# Editing a nanobody against a bacterial four helix bundle

An arginine stands just beyond an alanine-rich stretch of helix on the target, a bacterial four helix bundle protein. The changes in binding described here, like the structures, were computed and not measured.

Target sequence: MGAEIRSHRDLRVWQLGMDLAEKIYAVTAAFPRDELYGLTSQLRRAATSIPANIAEGNARHSTREYARHISIALGSLCEVETFLELSQRLKYGDAHAIAQSLTQLAGEGRMLRGLHKSLLTKLRPTTGPNHQPPATSHQPPATSHQPPATSH

Starting nanobody: QVQLQESGGGLVQPGGSLRLSCAASGFTRDIYAMGWFRQAPGKEREFVAASFVKFGVTNYADSVKGRFTISTDNAKNTVYLQMNSLNSGDTAVYYCAATTRYVNDYGDSRQYSYWGQGTQVTVSS

Here is the predicted structure of the unmutated complex.
């Protein structure tokens, strides 16, 4: 009698993103106090953005919006990678925990890229009788256009 | 009732080793972080080492890096401090501390809600 509602909590990519964000909070708690509003703040903002955008994208009823939020999450993942590698060069925090976090990030990145590719595939229009390059063309009502810039 | 019970303190010669233990009981929420602070007579309590229990993330005071190692047994809610190469500057009462709340600075004693009664470590020849 009721409809089944799936939430972002069922997504492995979200669950792992939450675990990673929690670990980043633990890792950065060991950073110098002078970094509280510097590198610590930047890492925490980027790390929390990953699961937040997965959840927001999942809640949208549009595949296009979902794909856009996953792209934002991937950007934040790259920020976290960059800041963790910087932390290693500065010798901040627990070096072993940072290395483990980078490994977890790589796994999360593979899952996010796989999800992003899957969503973009759903956005590709089926072959039609005629197709114009979209750079200056109007959108058809069915919203044809190109994440793939070139046909293969 | 929440309790932290330290053990393993004692008298040791310079260069010697001791292992401190702290058993946590009575917690109804997951422990976020456990750590060790110490206080020598007439001095302020100072940070020694801490662990974010879930992920095993550790931090050490500069004065003990390379000599002390913190570890945890999560199944027993117990934290250990292995102290090697002890010197007279390590003489103090060592306190176990814990919190069930998020910690943004392991070295800030004000972020730890629960404290043990302390165990004495004395390094003398």

Numbering runs sequentially along each chain, without an antibody scheme. The arginine, target R33, began in a salt bridge with binder D105 in CDR3. The binder's CDR2 covered target A26, V27 and A30 and reached the acidic E22 and D94. Each mutant was built on the best design so far and compared with it.

## 1. K54G and D105V

K54G in CDR2 with D105V in CDR3 lowered predicted affinity. Binder K54 and D105 had formed salt bridges with target E22 and R33, respectively, which neither replacement could make. The mutant had no reliable pose, and the cost could not be assigned to either edit.

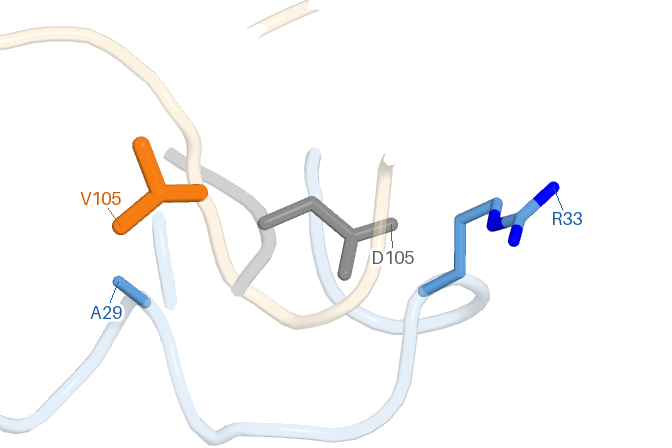
D105V overlaid on the earlier pose near target A29 and R33, with the old side chain gray, the new one orange and target residues blue. In every panel, a dashed line is a polar contact in that particular model; the text counts only contacts that most of the models share.

## 2. N104Y

N104Y in CDR3 left computed binding about level and was not kept. The asparagine had only grazed target A29 and R44. The tyrosine hydrogen-bonded to R44 through its backbone, with no evident benefit from the ring.

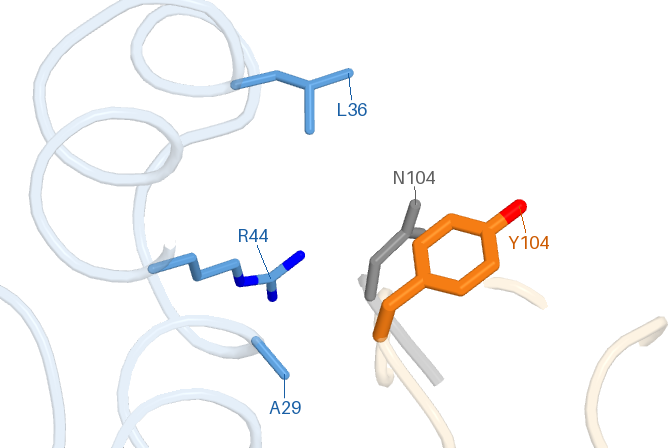
N104Y with target A29, L36 and R44.

## 3. F55T and G56D

The CDR2 pair F55T and G56D ranked far lower. Binder F55 had rested against target E22 and K23, while G56 skimmed target D94. No pose was dependable. Losing the ring or placing an acid near D94 could each have contributed.

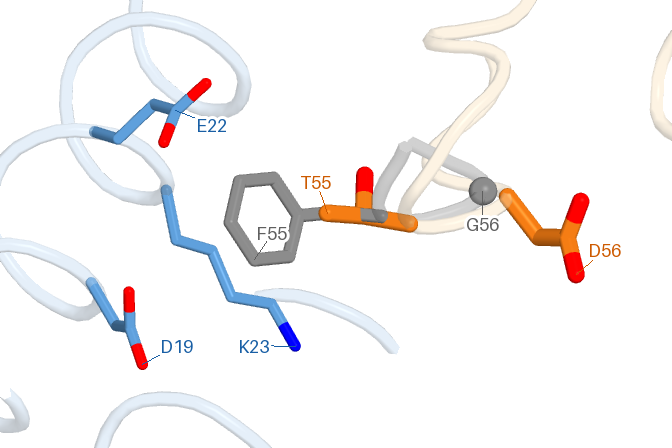
F55T and G56D overlaid on the earlier pose, with target D19, E22 and K23.

## 4. V57G

Computed binding went down sharply with V57G in CDR2. The valine had nestled against target A26, V27 and A97. Glycine probably left this nonpolar patch uncovered and loosened the loop, although the mutant could not be placed with confidence.

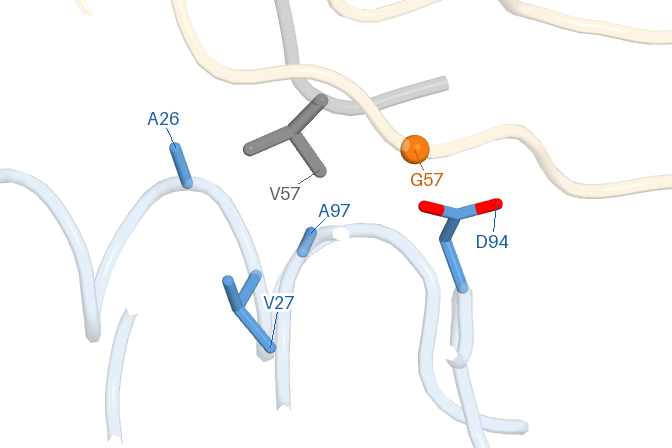
V57G with target A26, V27, D94 and A97.

## 5. Y32E and Y102M

Y32E in CDR1 with Y102M in CDR3 gave a poorer predicted binder. Binder Y32 had brushed target E22, and binder Y102 had leaned on target Y25 and hydrogen-bonded to its backbone. The new pose was uncertain. Charge repulsion from E22 and the loss of Y102's ring and hydroxyl were both plausible causes.

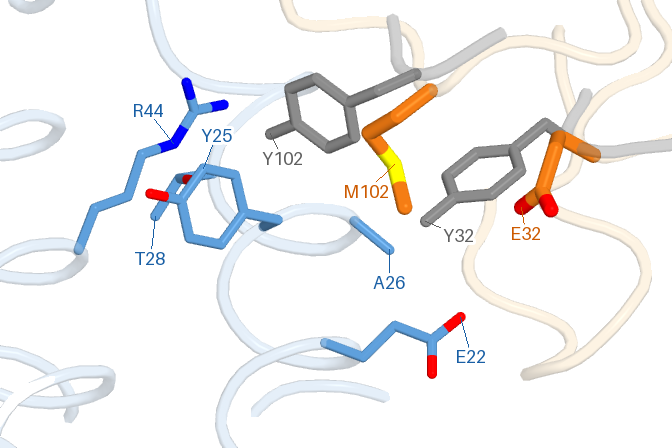
Y102M and Y32E with target E22, Y25, A26, T28 and R44.

## 6. G56R

G56R in CDR2 was predicted to be very harmful. The glycine had hardly met target D94, and the mutant gave no trustworthy pose, so contacts explained little. Since both mutants replacing G56 fared badly, the loop may need a backbone shape that glycine adopts easily.

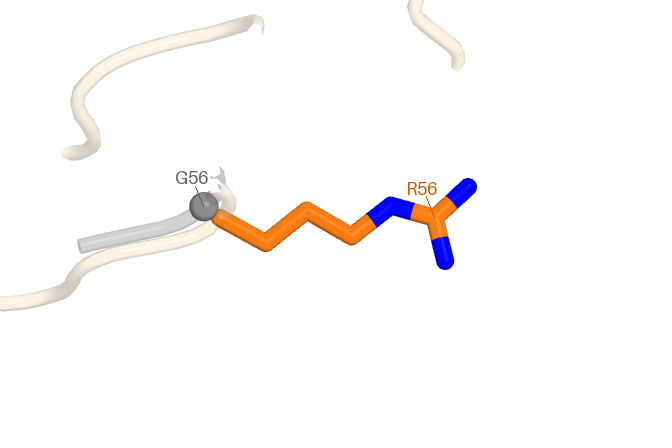
G56R overlaid on the earlier pose, with no target residue close enough to draw.

## 7. Y106R

With Y106R in CDR3, predicted affinity was much lower. The tyrosine had covered target A29 and A30, and the arginine mutant found no convincing pose. A flexible, charged chain was presumably a poor substitute for a flat ring over these methyl groups.

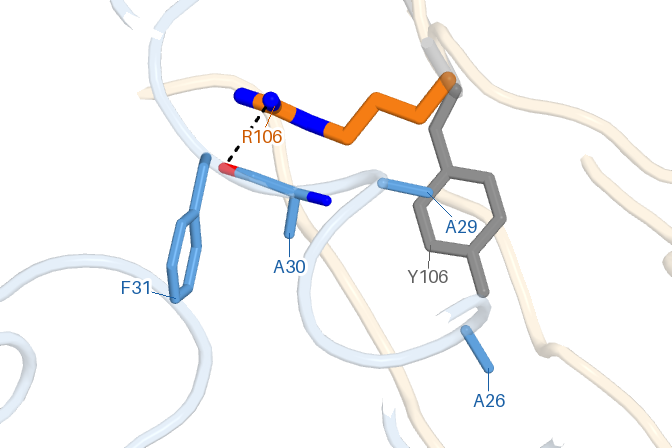
Y106R with target A26, A29, A30 and F31.

## 8. Y32N

Y32N in CDR1 ranked higher and became the best design so far. The tyrosine's light touch on target E22 gave way to no consistent contact, while binder Y106 gained a hydrogen bond to the backbone of target A26. The benefit seemed indirect, perhaps because a smaller residue let neighboring loops settle.

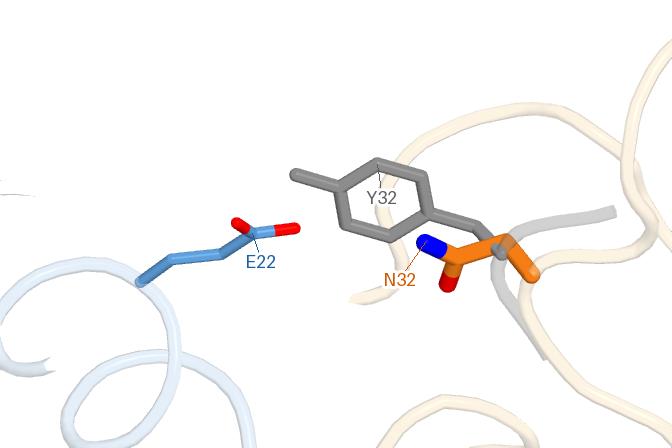
Y32N with target E22.

## 9. D105I

D105I in CDR3 raised predicted affinity greatly and was carried forward. In the Y32N design, the aspartate no longer held its salt bridge and only skirted target A29 and R33. Isoleucine pressed against target R33 and L36, suggesting that the arginine's carbon chain and the leucine offered a nonpolar seat. Binder N59 also gained a hydrogen bond to the backbone of target A30, and binder N104 bonded to target R44 through both backbone and side chain.

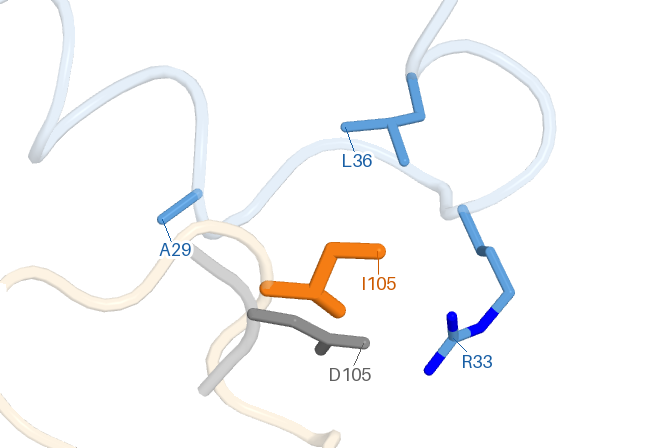
D105I with target A29, R33 and L36.

## 10. N104R

Computed binding went down with N104R in CDR3. The arginine kept the backbone hydrogen bond to target R44 and reached target L36, but the side-chain bond to R44 disappeared, as did binder N59's bond to target A30. These losses may have contributed, though the contacts did not establish a cause.

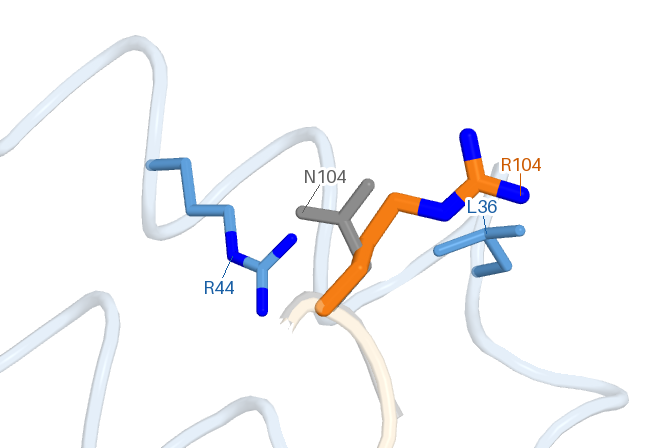
N104R with target L36 and R44.

## 11. F52N and V103P

F52N in CDR2 with V103P in CDR3 made a better predicted binder, now the best design so far. Binder N52 sat against target A26 as the phenylalanine had, and P103, like the valine, only grazed target A29 and R44. Contacts did not explain the gain. Proline may have stiffened CDR3, but neither edit was tested alone.

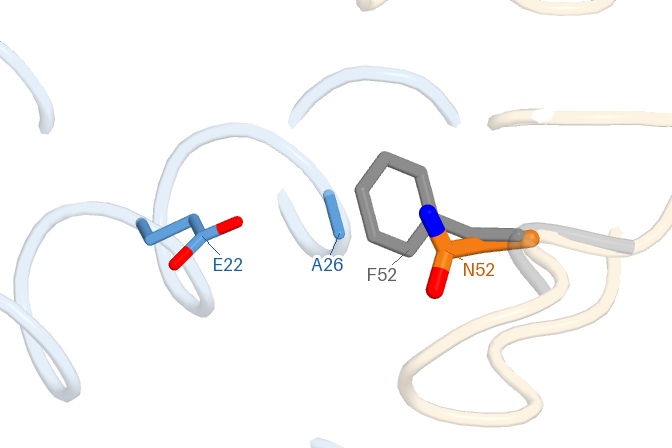
F52N with target E22 and A26.

## 12. N104K

N104K in CDR3 ranked about the same and was not adopted. Lysine retained the backbone hydrogen bond to target R44 and gave up the side-chain one. That side-chain bond therefore seemed dispensable, and a nearby positive charge tolerable, in this design.

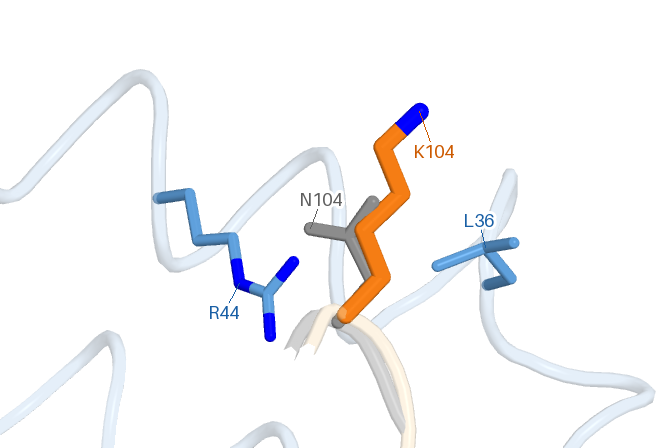
N104K with target L36 and R44.

## 13. V57M and Y106L

Predicted affinity fell steeply when V57M in CDR2 was combined with Y106L in CDR3. Methionine kept the valine's contacts with target A26, V27 and A97 and added K23. Leucine still covered target A29 and A30 and kept the backbone bond with A29, but lost the tyrosine's bond to the A26 backbone. Binder D108 newly leaned on target R33. Crowding by methionine or the missing hydroxyl could have outweighed the added contacts.

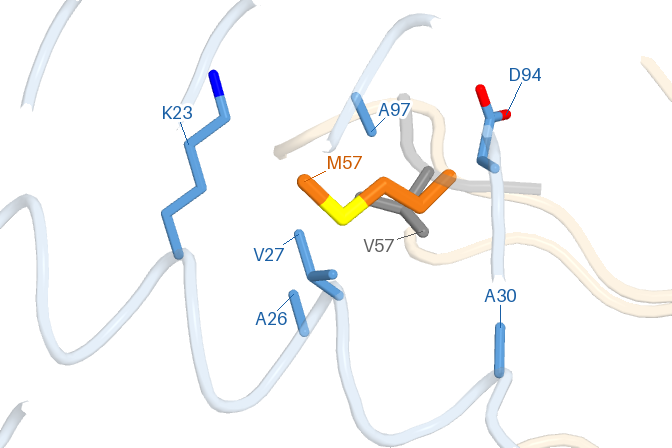
V57M with target K23, A26, V27, A30, D94 and A97.

## 14. F55Y and N104R

F55Y in CDR2 with N104R in CDR3 was predicted to be harmless but no improvement, and was set aside. Binder Y55 stayed against target E22 and K23 and hydrogen-bonded to E22, but lost contact with target A26. Binder R104 kept only the backbone bond to target R44. F55Y may have offset a cost of N104R, or that cost may have faded after F52N and V103P.

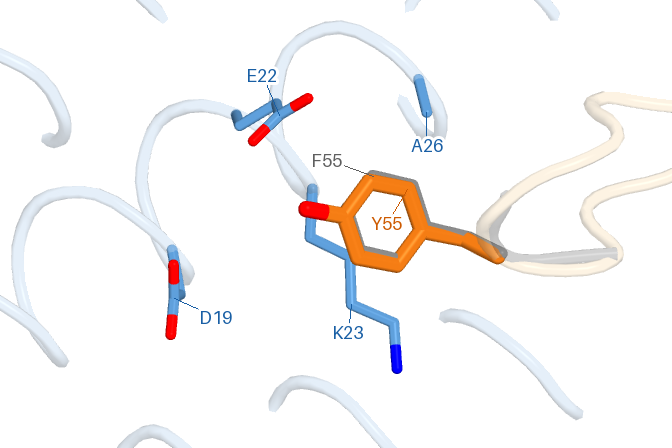
F55Y with target D19, E22, K23 and A26.

## 15. F55L

F55L in CDR2 gave a much poorer predicted binder. The phenylalanine had spanned target E22, K23 and A26, whereas the leucine mutant had no credible pose. Alongside the tyrosine and threonine mutants, this suggested that the surface suited a flat ring, with hydrophobicity alone insufficient.

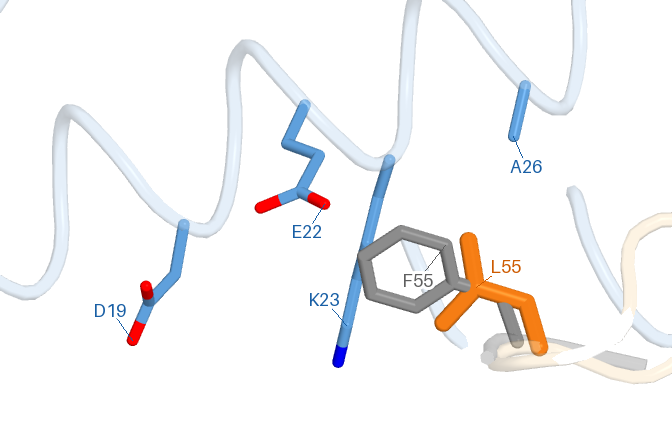
F55L with target D19, E22, K23 and A26.

## What the target wants

The best design overall came from mutant 11 and carried Y32N, F52N, V103P and D105I. It ranked far higher than the start, with a confidently predicted interface.

Final nanobody: QVQLQESGGGLVQPGGSLRLSCAASGFTRDINAMGWFRQAPGKEREFVAASNVKFGVTNYADSVKGRFTISTDNAKNTVYLQMNSLNSGDTAVYYCAATTRYPNIYGDSRQYSYWGQGTQVTVSS

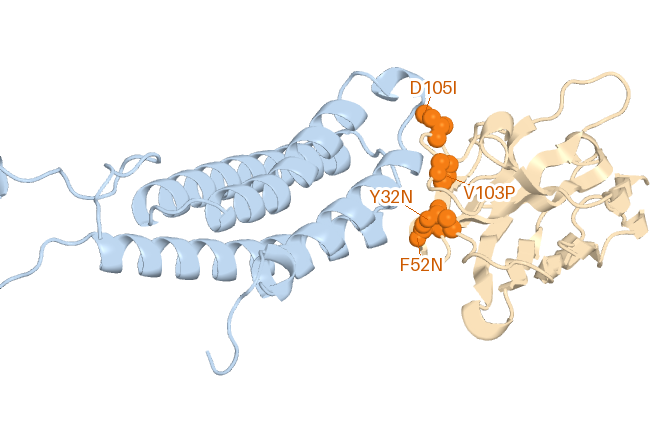
The final complex, with the target pale blue, the binder pale orange and side chains that differ from the start as orange spheres.

The predictions favored nonpolar cover along the target helix: an aromatic ring at binder position 55 over E22, K23 and A26, valine at 57 against A26, V27 and A97, and tyrosine at 106 over A29 and A30, bonded to the A26 backbone. Against target R33 they preferred isoleucine to aspartate at binder position 105. In the final model, binder D108 supplied the salt bridge to R33, although binder R110 left a like charge nearby.

Binder K54 and Y102 engaged target E22, and binder T58 bonded to target D94, though none was tested alone. Binder position 104 held target R44 through its backbone, and no replacement ranked above asparagine. Asparagine was also favored at binder position 32, and at 52 when paired with proline at 103.

The predictions argued against replacing binder G56, stripping the side chain from V57, removing the ring from F55 or Y106, and trusting added contacts alone as a sign of a better design.